# Minibinder substitutions against an HTH cro/C1-type domain-containing protein

The target is an HTH cro/C1-type domain-containing protein.

Target sequence: MDLGSTIKKRRKLKGFTQGEFAPICGITQTYLSQIETNQKEPNLSILKTIAEKLSVPLPILFFQSITEDDVQPAKKEFFNAISPSVKQIIDEIFTV

Starting minibinder: SGADARFIAESKAELQRLQAARRRGDDDAEVQRQDTRVIAGLFDVLVPDPEIRQASRDAVRNQ

Co-folded model of the target and the binder:
């Protein structure tokens, strides 16, 4: 999963710099940068806080982070068929 | 499989129904919880990693 790119995208949509957002989440700016570049994987507690401060439910953050490589080979066709529609709906629900 | 295809088609139809409700002005916390639940169910079907699936299920339960 590409959690880092999703978090970065959502942070920018909220209008925060890393320097502004990191303290809001109770983490350092360096740690946030490492999370956003997928250099470090945050624990579940930190992920819940990040999702909360982005105003996005954690399951939505996860779905936006799925890559085709995360999907079982037998289900890639279903993923490709449904993913654009679901992502469009997510953008409508969770537009900041 | 045919069960997966039917579940995915039903999930898409439910999301479209919820989208229509939001456009009519029925955008409340319960509609957002229903959207999250449906999307989490789709995630659970698609992703094989048991730790990630459990994290998603726990988040839905705690909403």
């Amino acid at each position: 999963m590409d959690l880092g790119s999703t978090i970065k995208k959502r942070r920018k949509l909220k209008g925060f710099t890393q320097g502004e957002f990191a303290p809001i989440c109770g983490i350092t700016q360096t740690y946030l940068s490492q999370i956003e570049t997928n250099q470090k994987e945050p624990n579940l507690s930190i992920l819940k806080t990040i999702a909360e401060k982005l105003s996005v439910p954690l399951p939505i953050l996860f779905f936006q982070s799925i890559t085709e490589d995360d999907v079982q080979p037998a289900k890639k066709e279903f993923f490709n068929a449904i993913s654009p529609s679901v992502k469009q709906i997510i953008d409508e629900i969770f537009t900041v | 499989s045919g069960a997966d295809a039917r579940f995915i088609a039903e999930s898409k139809a439910e999301l479209q129904r919820l989208q229509a409700a939001r456009r009519r002005g029925d955008d409340d916390a319960e509609v957002q919880r229903q959207d999250t639940r449906v999307i989490a169910g789709l995630f659970d079907v698609l992703v094989p990693d048991p730790e990630i699936r459990q994290a998603s299920r726990d988040a839905v339960r705690n909403q």

All structures and binding outcomes described here are computed, and none is measured.

## I39F

Binder Ile39, in helix 2, sits against the target's Ile60, Phe63, Val86 and Ile90. With phenylalanine here, the mutant ranks worse than the starting design, which remains the reference, the best design so far. Its pose is too uncertain to assign contacts, but a rigid ring may not fit the hydrophobic space that isoleucine occupies.

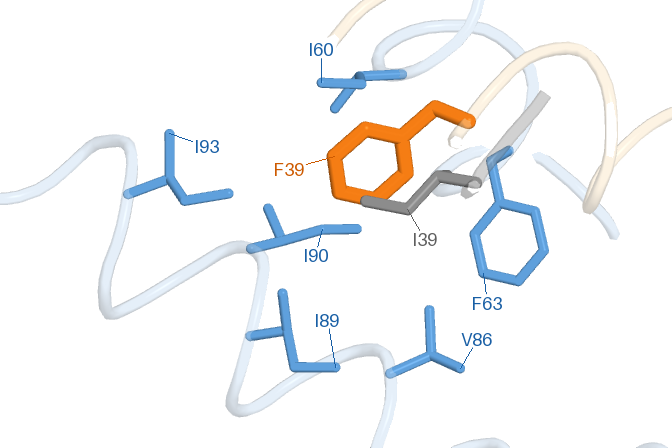
I39F, with the old side chain in gray, the new one in orange, and target residues including Ile60, Phe63, Val86 and Ile90 in blue. These views use one predicted model apiece and draw its polar contacts as dashes; the discussion ignores those that don't recur across predictions.

## A59L

A59L enlarges a helix 3 alanine that rests on target Pro59. Predicted affinity falls sharply, and the reference is unchanged. The mutant cannot be placed reliably on the target. One possibility is that the two surfaces meet too closely here for much more than a methyl group.

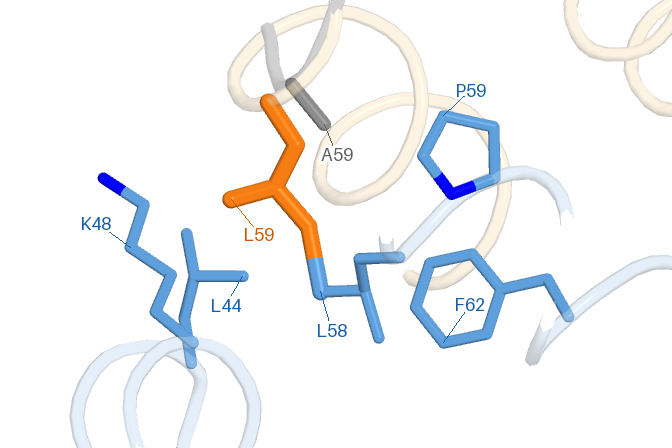
A59L beside target Leu44, Pro59 and Phe62.

## D35V

Binder Asp35, in helix 2, lies against target Ile93. Replacing it with valine brings a large predicted gain, and the mutant becomes the reference. Val35 touches both Ile93 and Phe94 of the target, and binder Lys12 and Gln19 pick up contacts too. The likely reason is that a carboxylate is costly to withdraw from water beside nonpolar residues, whereas valine benefits from burial.

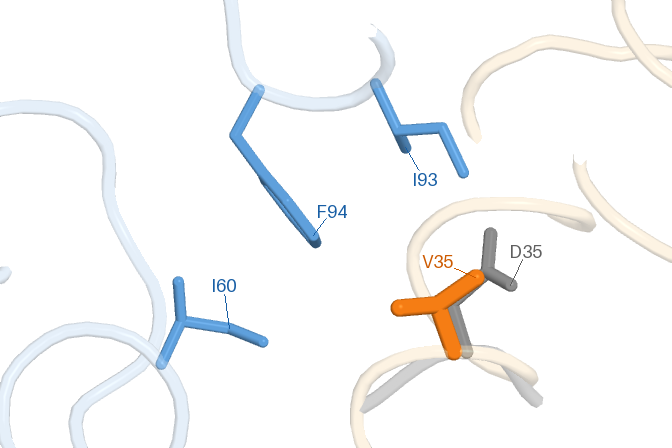
D35V with target Ile60, Ile93 and Phe94.

## R22H

R22H replaces a helix 1 arginine that leans on target Ile93. The mutant ranks about level with the reference and is not kept. His22 retains that contact, touches target Glu92 and hydrogen-bonds to its backbone. These additions may simply offset the loss of a positive charge near the glutamate.

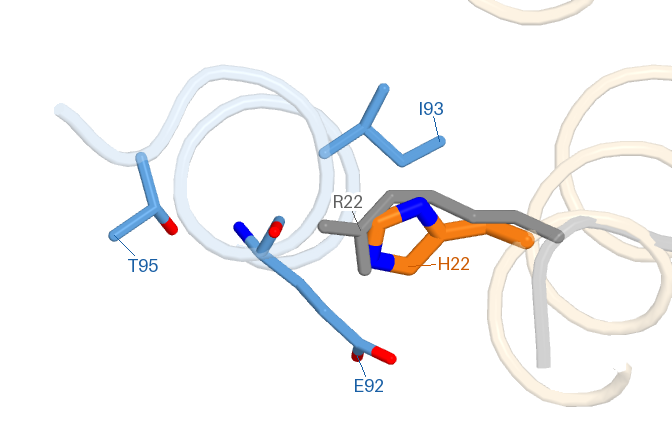
R22H near target Glu92, Ile93 and Thr95.

## A5W, Q32F and V45E

Binder Ala5, in helix 1, touches target Phe78. In helix 2, Gln32 hydrogen-bonds to the backbone of target Ile93 and touches Phe94, while Val45 meets target Lys75 through packing and a backbone hydrogen bond. Together, the substitutions are computed to be unfavorable, and none is kept.

Trp5 spreads over target Glu77, Phe78 and Ala81, and Glu45 forms a salt bridge with target Lys75. Phe32 lies on target Ile93 and Phe94. The hydrogen bonds lost at positions 32 and 45 may outweigh the added contacts, but the effects cannot be separated.

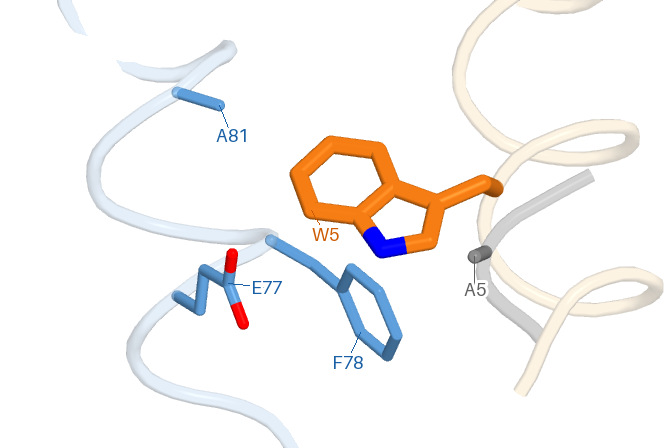
A5W with target Glu77, Phe78 and Ala81.

## I8L

Binder Ile8, in helix 1, contacts target Phe78 and Ile82. Leucine leaves predicted affinity essentially unchanged, so Ile8 stays. Leu8 reaches the same partners, which suggests that this patch accepts either branching pattern in an aliphatic side chain of this size.

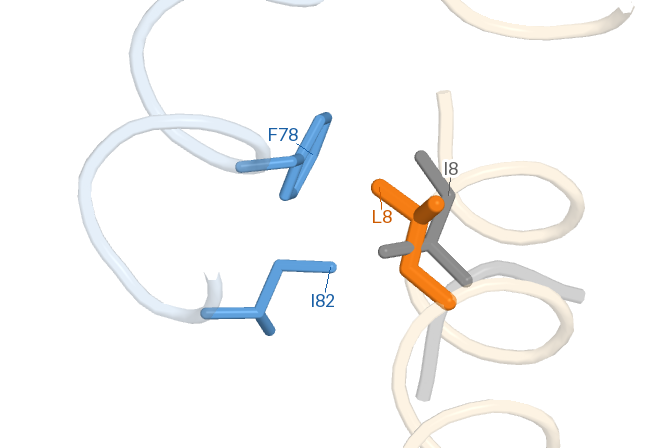
I8L against target Phe78 and Ile82.

## A5I, V31I and L46G

Binder Ala5 rests on target Phe78, and Val31, in helix 2, on target Ile93. Leu46, at the end of helix 2, contacts target Val71 and Phe79 and shares a backbone hydrogen bond with target Gln72. Predicted affinity decreases for the triple mutant, and the reference stands.

Both isoleucines keep the existing partners. Gly46 keeps the hydrogen bond but has no side chain to pack, and glycine also tends to weaken helices. L46G is therefore a plausible cause, though it is not tested alone.

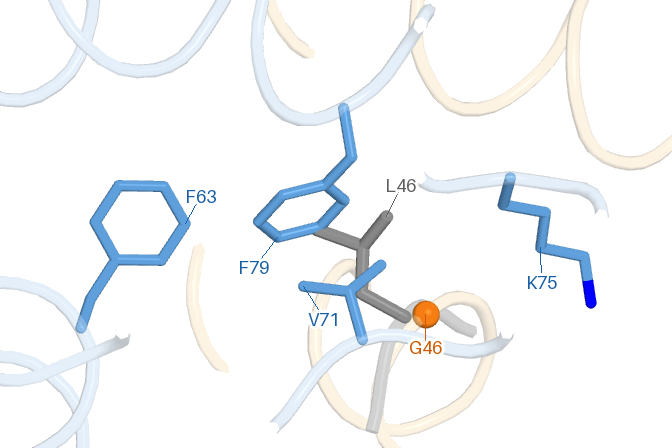
L46G among target Phe63, Val71, Lys75 and Phe79.

## D28L

Binder Asp28, in helix 2, has no lasting contact with the target. With leucine in its place, predicted affinity rises, and D28L joins D35V in the reference. Leu28 only grazes target Ile93, and binder Val35 loses its contact with that residue, so direct packing hardly explains the result. Removing a charge near a hydrophobic patch, or stabilizing the helix, may contribute.

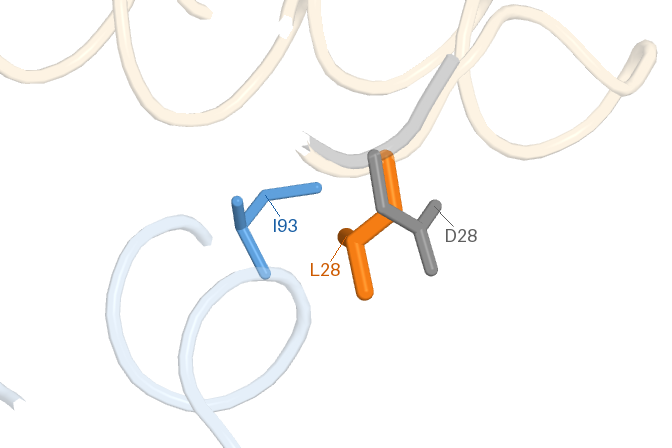
D28L near target Ile93.

## Q32N

Q32N shortens the binder glutamine that hydrogen-bonds to the backbone of target Ile93 and touches Phe94. The result is a large predicted loss, and Gln32 is retained. Asn32 still touches target Phe94 but makes no hydrogen bond. With one methylene fewer, the amide probably cannot reach the backbone.

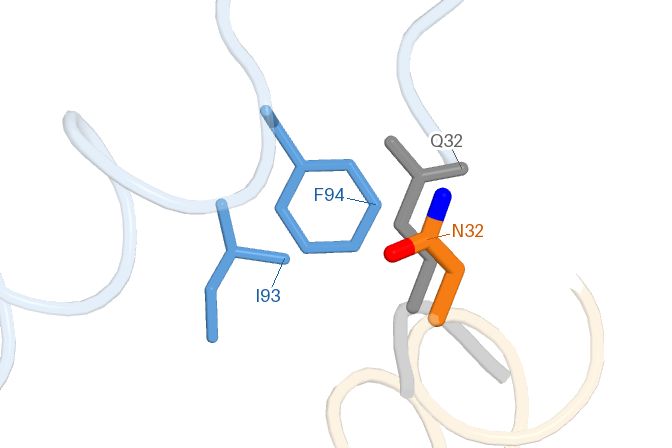
Q32N beside target Ile93 and Phe94.

## Q19Y

Binder Gln19, in helix 1, hydrogen-bonds to target Gln88 and Glu92 and lies along Ile89 and Glu92. The tyrosine mutant ranks worse and is set aside. Tyr19 contacts target Ile89, Glu92 and Ile93 without those hydrogen bonds, and binder Arg23 loses its salt bridge to Glu92. The bulky ring may disturb the polar arrangement around this glutamate.

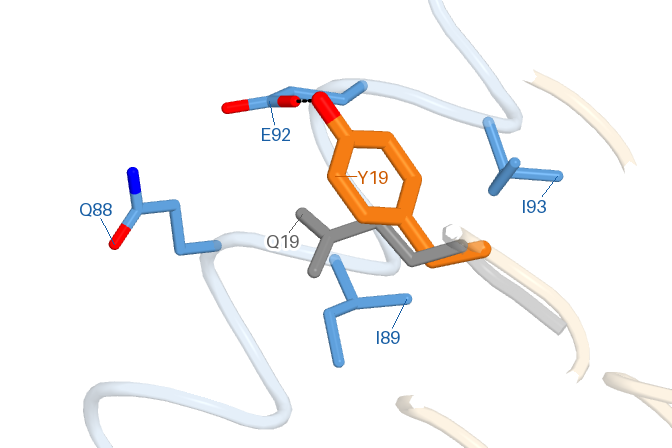
Q19Y with target Gln88, Ile89, Glu92 and Ile93.

## Q19R

Q19R replaces the same glutamine, the hydrogen-bond partner of target Gln88 and Glu92. Predicted affinity holds roughly steady, and the reference keeps Gln19. Arg19 also lacks the hydrogen bonds, yet it lies along target Ile89 and Glu92 and leaves the binder's Arg23 salt bridge intact. The cost of tyrosine thus more likely reflects its shape or its effect on neighbors than the missing hydrogen bonds alone.

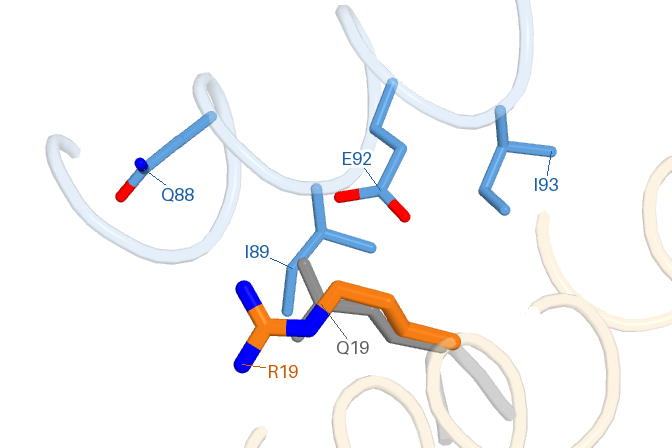
Q19R with target Gln88, Ile89, Glu92 and Ile93.

## Q32E

Q32E puts a carboxylate in place of the binder amide that bonds to the backbone of target Ile93, beside Phe94. The substitution is computed to be unfavorable and is dropped. Glu32 keeps the Phe94 contact but loses the hydrogen bond. Glutamate has glutamine's length but cannot donate to a backbone carbonyl, so together with Q32N this suggests that both reach and a donor matter.

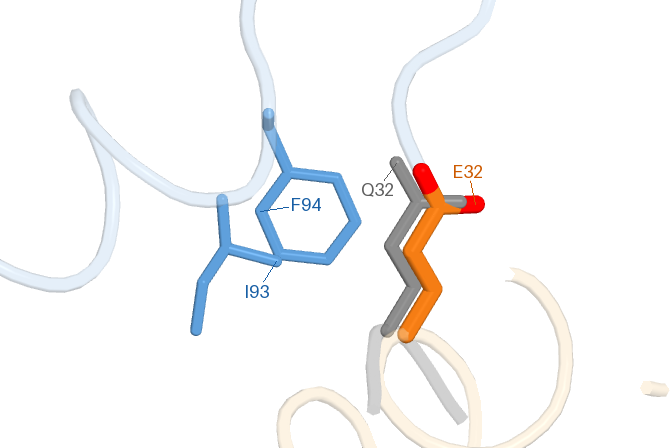
Q32E beside target Ile93 and Phe94.

## I8Y

I8Y introduces an aromatic ring where binder Ile8 meets target Phe78 and Ile82. Predicted affinity falls, leaving the reference as it is. Tyr8 has the same partners, but target Lys75 loses its packing with binder Asp4 and its hydrogen bond with binder Val45. The larger side chain may push this end of the interface out of position.

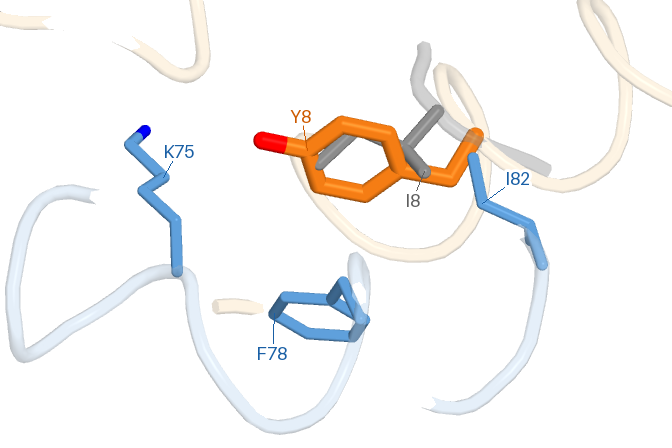
I8Y near target Lys75, Phe78 and Ile82.

## I8E

I8E places a charge at the same binder position, over target Phe78 and Ile82. This mutant ranks worse, and Ile8 again stays. Glu8 forms a salt bridge with target Lys75 and still touches Phe78, but both it and binder Leu42 lose contact with target Ile82. The ion pair apparently does not repay the lost hydrophobic cover.

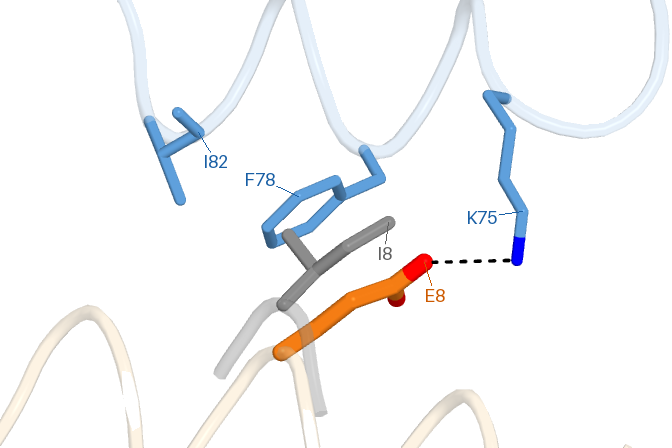
I8E near target Lys75, Phe78 and Ile82.

## F43W

Binder Phe43, in helix 2, sits on target Pro59, Phe62 and Phe63. Tryptophan gives a predicted loss and is not kept. Trp43 extends to target Met1 and Ile66 and keeps both phenylalanines, but it leaves Pro59, and binder Ile52 loses contact with Met1. The larger ring may crowd a site that is already filled.

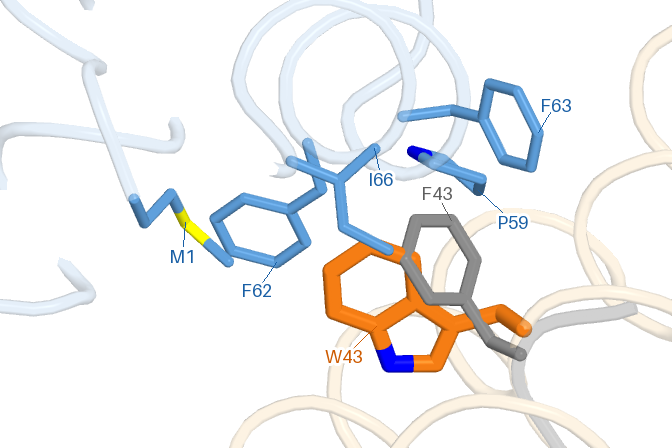
F43W among target Met1, Pro59, Phe62, Phe63 and Ile66.

## R22D

R22D reverses the charge of the binder arginine lying on target Ile93. Predicted affinity decreases, so the reference is unchanged. Asp22 still touches Ile93 but brings a negative charge close to target Glu92. Repulsion is the likely cause, consistent with the tolerance for a largely neutral histidine here.

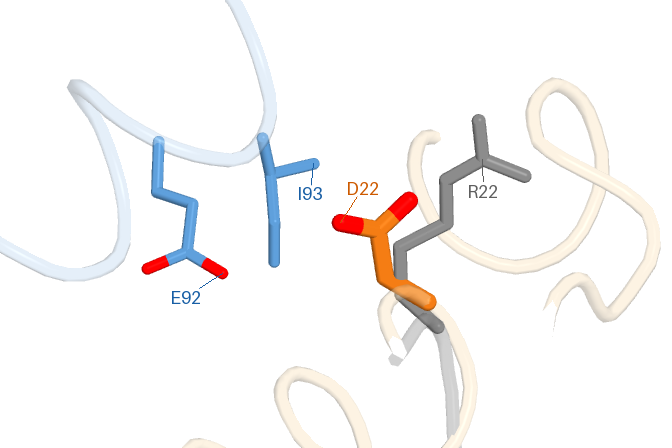
R22D beside target Glu92 and Ile93.

## Q16M, L28W and L42I

Binder Gln16, in helix 1, brushes target Ile89. In helix 2, Leu28 grazes target Ile93 and Leu42 rests on target Ile82. The combined mutant ranks far worse and is discarded.

Met16 remains marginal, Trp28 covers target Ile93 and Phe94, and Ile42 contacts target Phe63 instead of Ile82. Binder Val31 loses its contact with target Ile93. Tryptophan may displace its neighbors, or the β-branched isoleucine may fit poorly, but no single substitution can be blamed.

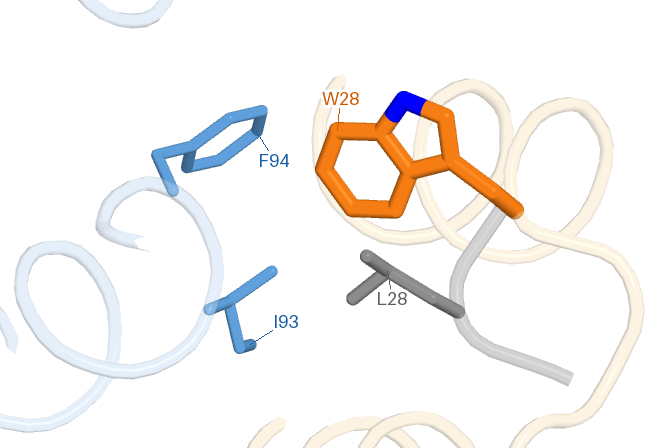
L28W with target Ile93 and Phe94.

## I8V, R22H and F43L

These substitutions shrink three binder residues: Ile8 on target Phe78 and Ile82, Arg22 on target Ile93, and Phe43 on target Pro59, Phe62 and Phe63. Predicted affinity increases, and all three enter the reference.

Each new side chain keeps the old partners, and His22 adds target Glu92. Binder Asp4 now touches target Phe78 and binder Pro48 reaches target Val71, although binder Val45 loses some contact. Smaller side chains may let the surfaces settle together more easily. R22H alone makes little difference on an earlier reference and the other two are not isolated, so the gain belongs to the set.

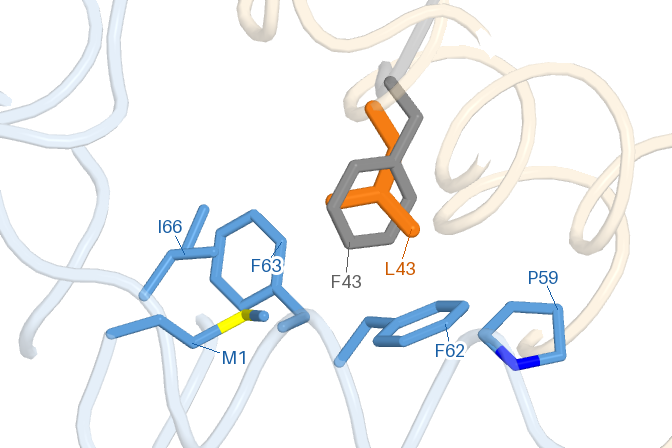
F43L among target Met1, Pro59, Phe62, Phe63 and Ile66.

## D4E, K12L and V45F

In binder helix 1, Asp4 forms a salt bridge with target Lys75 and touches Phe78, while Lys12 lies on target Ile82. The backbone of binder Val45 hydrogen-bonds to Lys75. The three substitutions together are computed to be about neutral and are not kept.

Glu4 keeps target Phe78 but loses the salt bridge, and Leu12 only skims target Ile82, Ser85, Val86 and Ile89. Phe45 lies against target Lys75 and Phe78, with backbone hydrogen bonds to Gln72 and Lys75. Gains and losses may cancel.

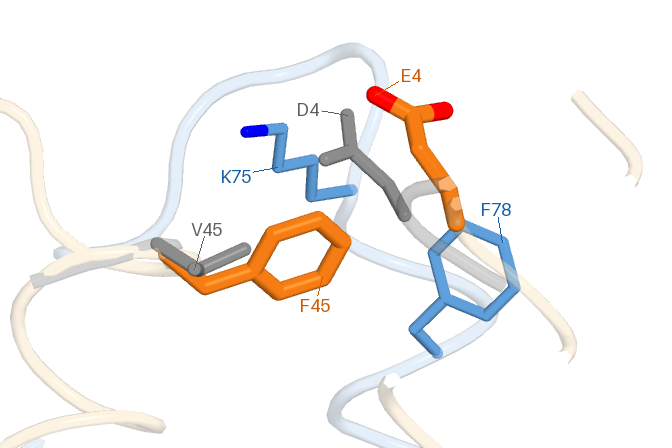
V45F and D4E with target Lys75 and Phe78.

## Overall best design: I8V, R22H, D28L, D35V and F43L

The design carrying these five substitutions ranks far better than the start, and its interface is predicted with confidence.

Final sequence: SGADARFVAESKAELQRLQAAHRRGDDLAEVQRQVTRVIAGLLDVLVPDPEIRQASRDAVRNQ

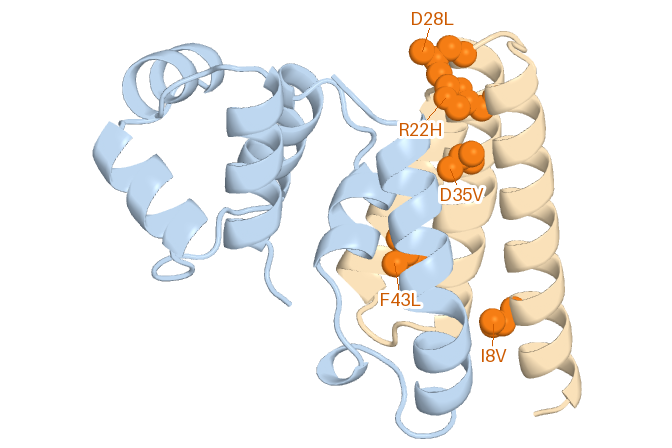
The whole final complex, with the target in pale blue, the binder in pale orange and the side chains that differ from the start as orange spheres.

## What the predictions favor

The predictions favor a mostly aliphatic face on binder helix 2. Ile39, Leu42 and Leu43 cover the target's hydrophobic surface around Pro59, Phe62, Phe63 and Ile82, and Leu46 extends this to target Val71 and Phe79. Near target Ile93 and Phe94, nonpolar residues are preferred to aspartate at binder positions 28 and especially 35. On helix 1, position 8 suits a modest aliphatic side chain against target Phe78 and Ile82.

Among polar contacts, the clearest preference is for glutamine at binder position 32, which can donate a hydrogen bond to the backbone of target Ile93. Binder Asp4 and Arg23 form modelled salt bridges with target Lys75 and Glu92, respectively, though neither is varied alone. Binder position 19 accepts glutamine or arginine, and position 22 arginine or histidine.

The predictions disfavor acidic residues at binder positions 8, 22, 28, 32 and 35, a shorter amide at 32, and possibly glycine at 46. They also disfavor added bulk where the binder already meets the target: tyrosine at 8 or 19, phenylalanine at 39, tryptophan at 43 and, most strongly, leucine in place of the alanine at 59.